# Ranking minibinder variants against acetylglutamate kinase

The target was acetylglutamate kinase from Alphaproteobacteria.

Target sequence: MGNSLSMSDYGLPPGLNDIAALAERALHEIPLGQFPSIRELTIAVEDSPDDDMLAELGLSSPWELTGLYKGIPLDQRGIAEWGQEPDQVVLFREPILLEWIESGESLPDLVRTVLIHEIAHHFGFTDEQIEALEQKTRDGAARH

Starting minibinder: PRLHPPNPGNGEPPEGRLTDDVRRRFLARFREIDATVPPSDHETRDRLYSQVIADGRAVLAAQ

Predicted starting complex, target first:
Amino acid sequence: MGNSLSMSDYGLPPGLNDIAALAERALHEIPLGQFPSIRELTIAVEDSPDDDMLAELGLSSPWELTGLYKGIPLDQRGIAEWGQEPDQVVLFREPILLEWIESGESLPDLVRTVLIHEIAHHFGFTDEQIEALEQKTRDGAARH
Amino acid sequence: PRLHPPNPGNGEPPEGRLTDDVRRRFLARFREIDATVPPSDHETRDRLYSQVIADGRAVLAAQ
């Protein structure tokens, strides 16, 4: 009887493809009904945010940014959805590895948390609603 | 227009988070493992990555 994947099951060290695979699994666990455009969402993983991105966000260090949602703002989504490229969440490997050290979470749980936060912020969820969504997802995974 | 706000994990560090200098050193250790241990040697990579994580958490506990 198989158990949940462990850290050693991801072919350490965690590379870009390992984090991408964790994120794609996490996406299947998120209640997509709350996020109407998720079915057009792609996931990319990069090592670190670039300097232009940090400057636009008012950040000074790359580890401050574990992920970023790139997509058309909700108030422009109507007609623009036809023929548009999918929305994208970018996860940043180095910031995620560092948060992994500091947080005490497993890497799959951390990747799930980062993904949920970026999607939910895009759709205007409050920090309290995001915490509730994270807790519901974590409780479901932990019931095994 | 501005993209989405940063992930909450990018917010202000609470007490007991690593300093930026220590963060830099731990990232360098991950990169060194990647550069020096063959990808096929999963046991050595897993052990060394686990050591970096444990060392980082030990620094936090000592604060």

All structures and binding effects here were predicted by computation, and none was measured.

## Round 1: R17Y+L18R

R17Y+L18R sharply decreased predicted affinity. In the starting binder, loop residue R17 formed salt bridges with target E99 and E102, and L18 rested against that same E102. The variant could not be placed reliably on the target. Losing a positive charge beside two glutamates plausibly hurt, but the substitutions' effects could not be separated. The starting design remained the current lead.

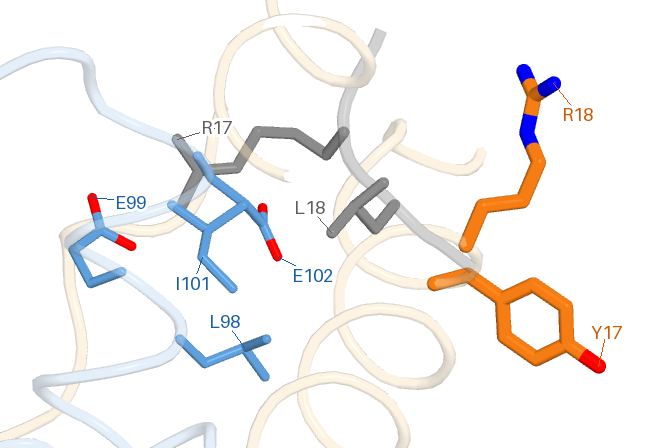
R17Y+L18R overlaid on the earlier pose, with old side chains gray, new ones orange, and target L98, E99, I101 and E102 blue. Here and below, any dashes link polar atoms that lie close in one sampled model; the text counts only contacts that most of the models share.

## Round 2: R23K+I53V

R23K+I53V was predicted to improve binding and became the current lead. In the binder's first helix, lysine preserved arginine's contact with target W63 and salt bridge to target E102, though not its contact with target L98 in this model. In the second helix, the smaller valine still lay against target W100 and I101. The pose shifted, so these conservative substitutions may have let the helices settle better, but neither could be credited alone.

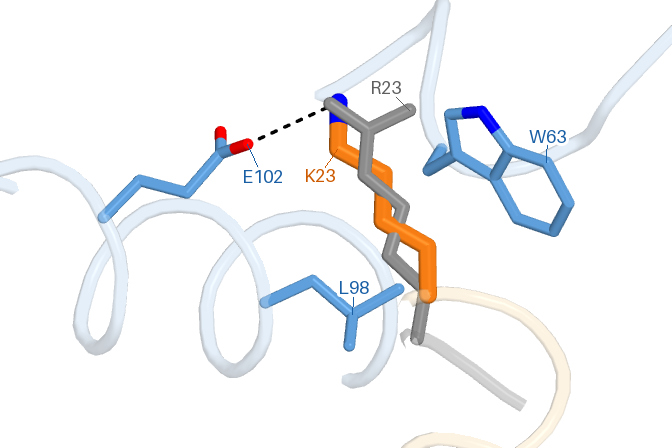
R23K beside target W63, L98 and E102.

## Round 3: L18R

L18R alone decreased predicted affinity and was dropped. The binder's leucine had contacted target E102 and hydrogen-bonded to it through the backbone, whereas arginine found no stable partner. The binder moved, and its neighbouring R17 lost the salt bridges to target E99 and E102. Leucine probably helped hold this loop where R17 could reach the acidic patch.

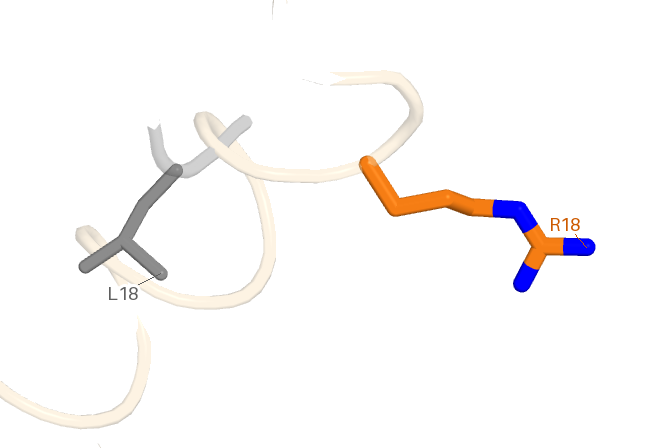
L18R with the old binder overlaid on the new pose and no target residue near enough to show.

## Round 4: S50N

With S50N, predicted affinity increased, and the substitution joined R23K+I53V in the current lead. Serine, in the binder's second helix, had made no consistent target contact, while asparagine just reached target W100. The longer polar side chain may have filled the interface edge better, although so light a contact did not fully explain the gain.

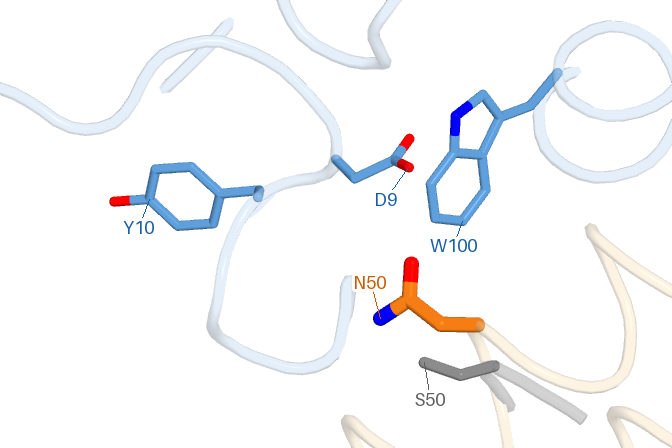
S50N near target D9, Y10 and W100.

## Round 5: K23I+D46P

K23I+D46P was predicted to impair binding severely and was not kept. In the current lead, binder K23 touched target W63 and L98 and paired with target E102. Isoleucine retained only the nonpolar contacts, and binder R17 also lost its bridge to target E99. Proline extended position 46's contact from target L12 to G11 and P13 as well, but prolines can distort helices. Either the lost charge or strain in the second helix could have been responsible.

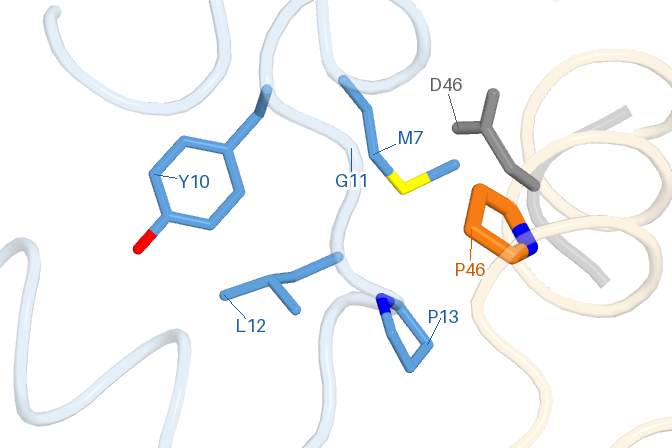
D46P near target M7, Y10, G11, L12 and P13.

## Round 6: P8L+Y49R

Predicted affinity fell steeply with P8L+Y49R, leaving the current lead unchanged. Binder loop position 8 had no lasting target contact as either residue. In the second helix, Y49 had leaned on target P14 and L97 and hydrogen-bonded to target R93. Its replacement contacted only target P13, in an altered pose. Placing arginine near another arginine may have been unfavorable, though this pair alone could not establish that.

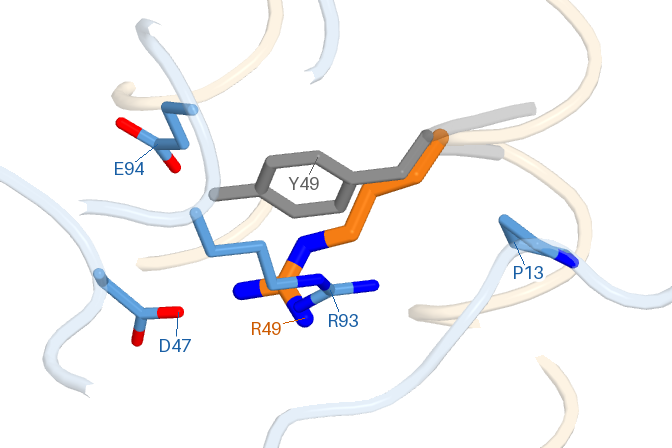
Y49R near target P13, D47, R93 and E94, with the old binder overlaid on the new pose.

## Round 7: F26Y

F26Y left predicted affinity essentially unchanged and was not adopted. Both rings, projecting from the binder's first helix, sat against target I101. The added hydroxyl was apparently tolerated without contributing anything useful.

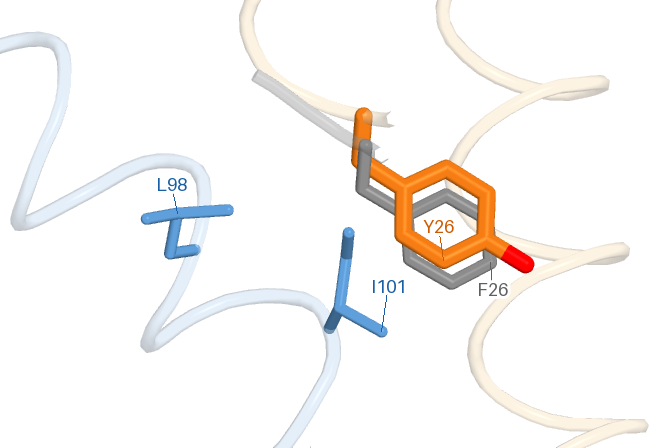
F26Y beside target L98 and I101.

## Round 8: D46Y

D46Y made little difference to predicted binding, so aspartate stayed in the binder's second helix. It had contacted target L12, and the larger tyrosine covered target G11 and P13 too. Covering more of this loop was evidently not enough to help.

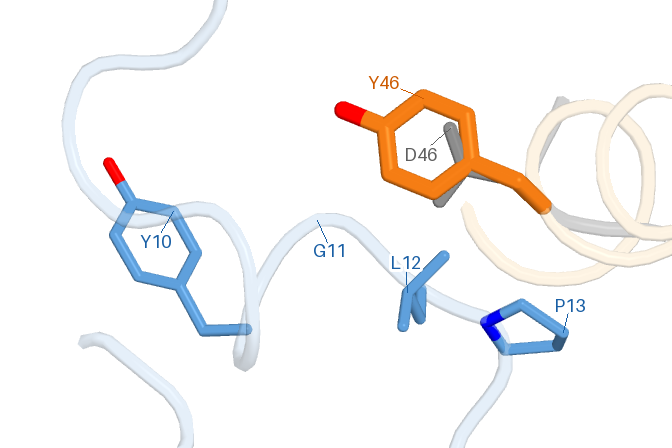
D46Y beside target Y10, G11, L12 and P13.

## Round 9: E15Y

E15Y was predicted to impair binding and was set aside. The binder's loop glutamate had no regular partner on the target, while tyrosine lay against target G104. The pose changed, bringing binder L3, H4 and P13 against target L57, H121 and E102, respectively. These added contacts did not explain the decrease.

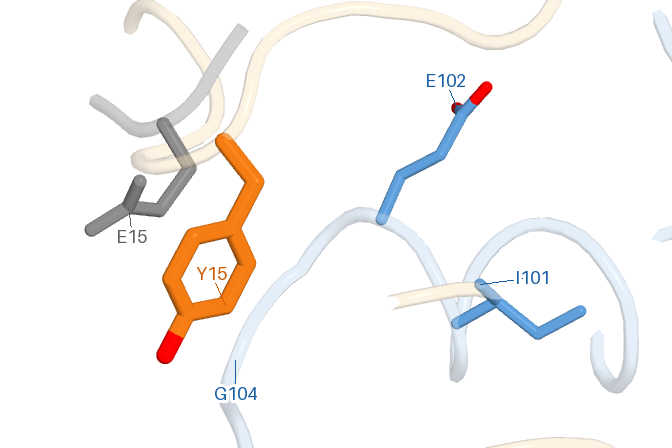
E15Y near target I101, E102 and G104.

## Round 10: L18K+L60K

L18K+L60K caused a large decrease in predicted affinity and was rejected. Lysine at binder position 18 lost leucine's hold on target E102, and binder R17 lost its salt bridges, as in round 3. In the second helix, L60 had nestled against target I101 and E102, but lysine only grazed the glutamate. Whatever each substitution's share, a nearby acid did not make these good places for positive charge.

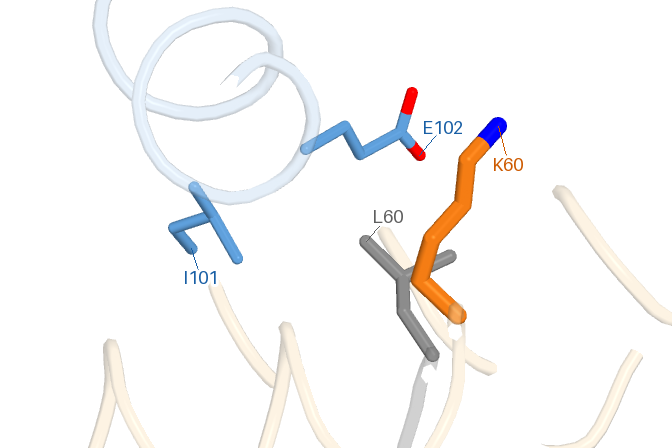
L60K beside target I101 and E102.

## Round 11: P8Y+D34N

Predicted binding was much weaker with P8Y+D34N, and the current lead stood. The binder's new loop tyrosine hydrogen-bonded to target E99 and touched target S103 and E105, where proline had no stable contact. In the first helix, D34N exchanged a salt bridge with target R93 for a hydrogen bond to target E94. Binder R45 and Y49 also slipped off target P13 and P14. The lost charge pair or a tyrosine-driven change of pose could each have contributed.

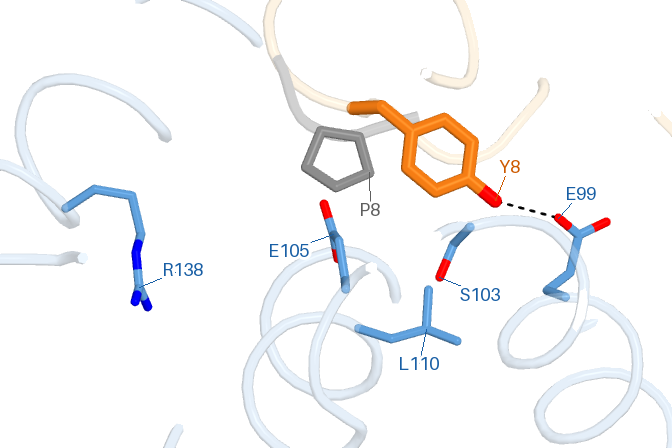
P8Y with nearby target residues including E99, S103 and E105.

## Round 12: P8L

P8L by itself had no appreciable effect on predicted affinity and was not retained. Neither proline nor leucine in this binder loop consistently engaged the target. That pointed to Y49R as the likely cause of the decrease in round 6.

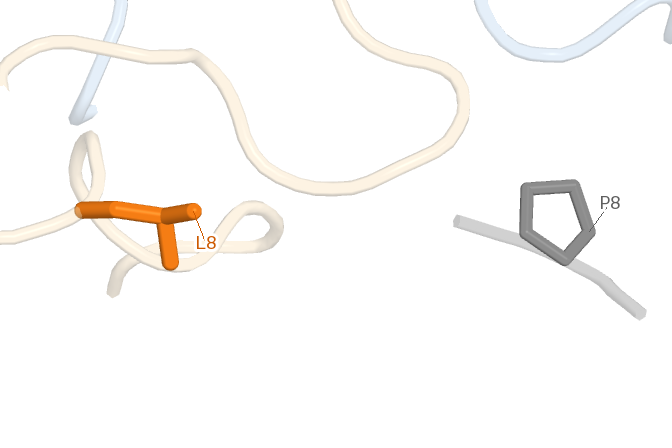
P8L with the old binder overlaid on the new pose and no target residue within drawing range.

## Round 13: N7K+P8H

Predicted affinity stayed about level with N7K+P8H, and neither substitution was carried forward. Both binder loop positions lacked persistent target contacts before and after, which probably explained their tolerance.

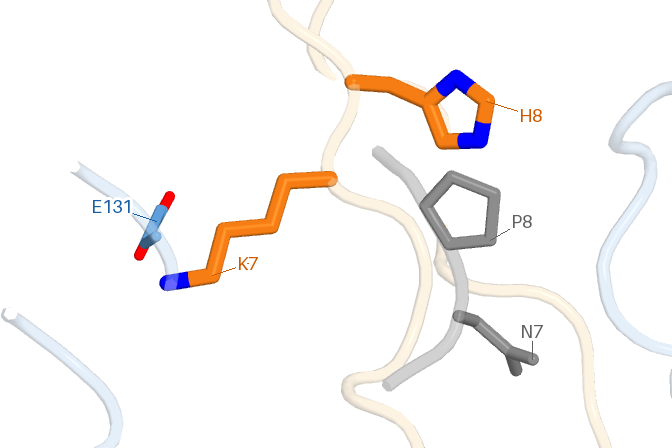
N7K+P8H and target E131, with the old binder overlaid on the new pose.

## Round 14: K23H

K23H greatly decreased predicted affinity, so lysine stayed. Histidine still touched target W63, but lost target L98 and replaced the salt bridge to target E102 with a hydrogen bond. Binder R17 also lost its bridges to target E99 and E102. A shorter, mostly neutral ring seemed a poor substitute for a flexible, positive chain that could span both nonpolar and acidic surfaces.

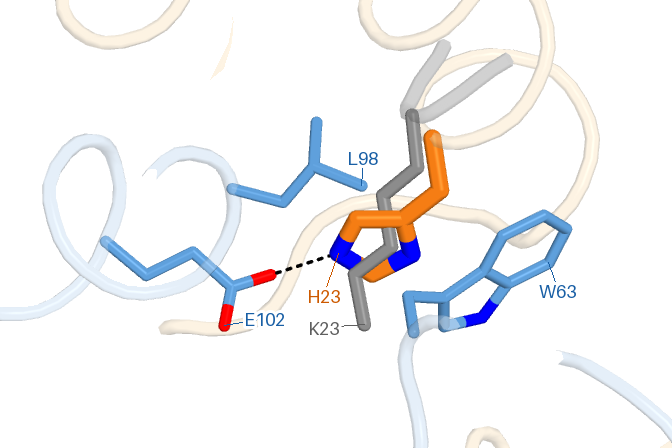
K23H beside target W63, L98 and E102.

## Round 15: D46Y+R57F

D46Y+R57F was predicted to weaken binding substantially and was discarded. Binder position 46 still contacted target L12. Further along the second helix, R57 had hydrogen-bonded to the backbone of target W100, I101 and E105, whereas phenylalanine, whose side chain cannot donate such bonds, merely brushed I101. The shifted pose also put binder D34 near the like-charged target D47. Since D46Y alone had been neutral, R57F was the probable cause.

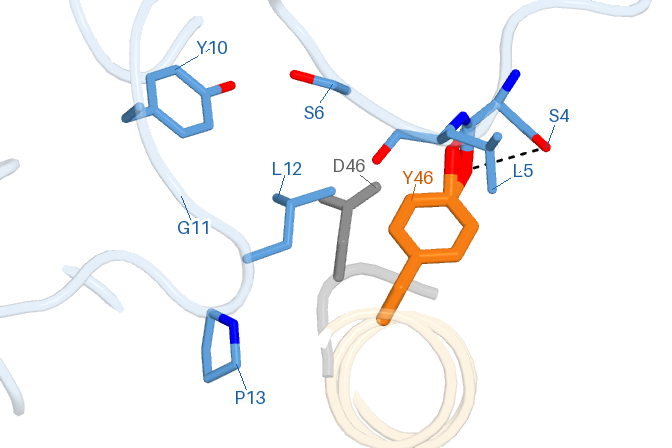
D46Y with nearby target residues including Y10, G11, L12 and P13.

## Round 16: P1Q

P1Q produced no clear change in predicted binding and was not taken up. Proline at the binder's N-terminus had no settled target contact. Glutamine formed backbone hydrogen bonds with target G67 and E118 and lay against target E118 and H121. The cost of ordering a loose terminus may have offset these interactions.

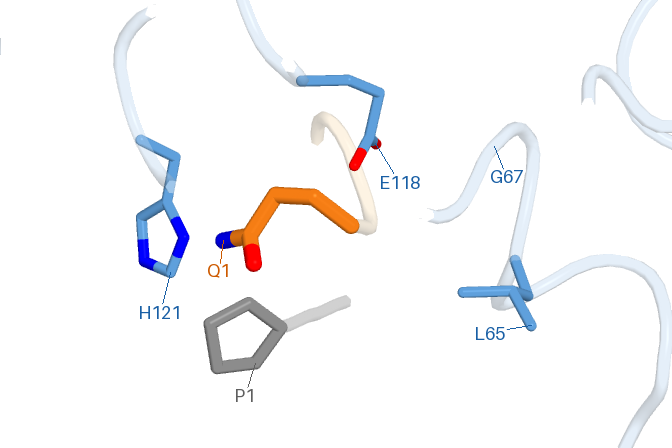
P1Q near target L65, G67, E118 and H121, with the old binder overlaid on the new pose.

## Round 17: R2I+Y49N

R2I+Y49N increased predicted affinity, and both substitutions entered the current lead. Binder loop residue R2 had only skimmed target L65 and G67, while isoleucine hydrogen-bonded through its backbone to target E118. Y49N gave up tyrosine's contacts with target P14, L97 and R93 for faint ones with target N17 and W100.

The binder repositioned, placing its L3 against target L59 and its H42 and D46 against target G15. The benefit may have come from this overall fit, and neither substitution was tested alone.

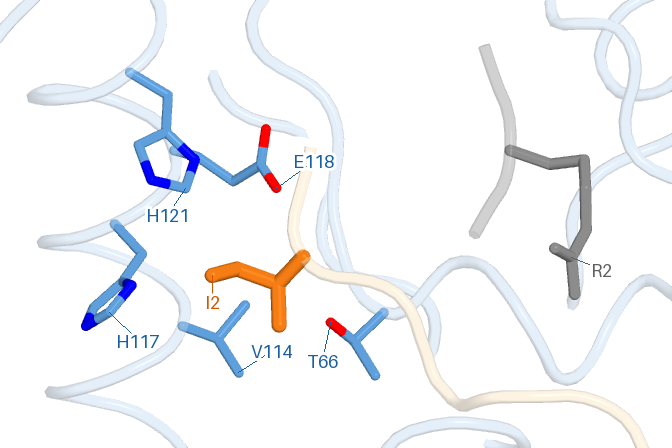
R2I near target T66, V114, H117, E118 and H121, with the old binder overlaid on the new pose.

## Round 18: K23F+R24W

A large drop in predicted affinity followed K23F+R24W, which was not kept. In the binder's first helix, K23 and R24 had both rested on target W63, with the lysine also reaching target L98. The variant had no dependable modelled placement. Two bulky rings may have crowded this site, or the positive charges may have been missed.

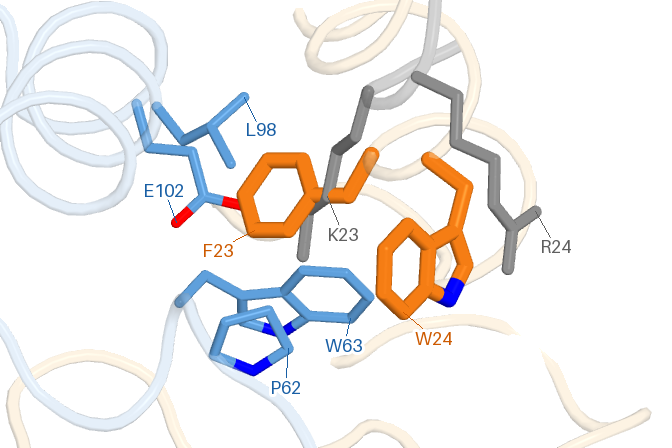
K23F+R24W near target P62, W63, L98 and E102.

## Round 19: H4Q+R57Y

H4Q+R57Y was predicted to impair binding heavily, and the current lead held. Binder loop residue H4 had contacted target E64 and shared a backbone hydrogen bond with it, while binder R57 had bonded to the target backbone at W100, I101 and E105. The variant's pose was too uncertain to assign contacts. Together with round 15, this suggested that an aromatic ring could not replace that arginine, although H4Q may have contributed.

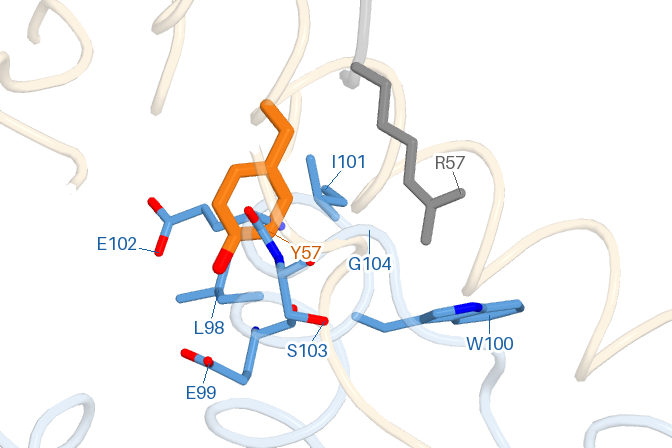
R57Y overlaid on the earlier pose beside target L98 through G104.

## The best-ranked design

The best design was the round 17 variant, carrying R2I+R23K+Y49N+S50N+I53V. Its predicted binding was far better than the start's, and its interface was modelled with confidence.

Final sequence: PILHPPNPGNGEPPEGRLTDDVKRRFLARFREIDATVPPSDHETRDRLNNQVVADGRAVLAAQ

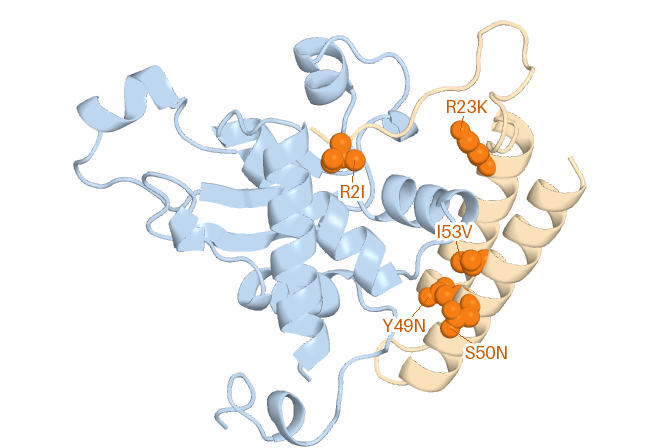
The whole final complex, with the target pale blue, the binder pale orange and side chains that differ from the start as orange spheres.

## What the predictions favored

The predictions favored nonpolar cover for target W63 and the helical patch of L97, L98, W100 and I101. Binder F26, L27, F30 and V53 supplied much of it, helped by K23 and R24, with asparagine preferred over serine at position 50. At the edges, binder residues 2 to 4 met target L59, E64 and E118, while binder D46 hydrogen-bonded to the backbone of target L16 and N17.

Around that patch, charge had to be precisely placed. Binder R17 paired with target E99 and E102, apparently supported by leucine at 18, and binder R31 paired with target E94. Position 57 favored arginine, which donated hydrogen bonds to the target backbone. Position 23 did best with a long, positive side chain, although its salt bridge was absent from the final model.

The predictions argued against a basic residue at binder position 18, histidine at 23, tyrosine at 15 and, by inference, arginine at 49 or aromatics at 57. Hydrophobic residues at 23, R24W, D34N, D46P and L60K were also suspect, but appeared only in pairs. Extra peripheral contacts often brought no predicted gain, so the safer course was to preserve the nonpolar patch and the polar network around target E102.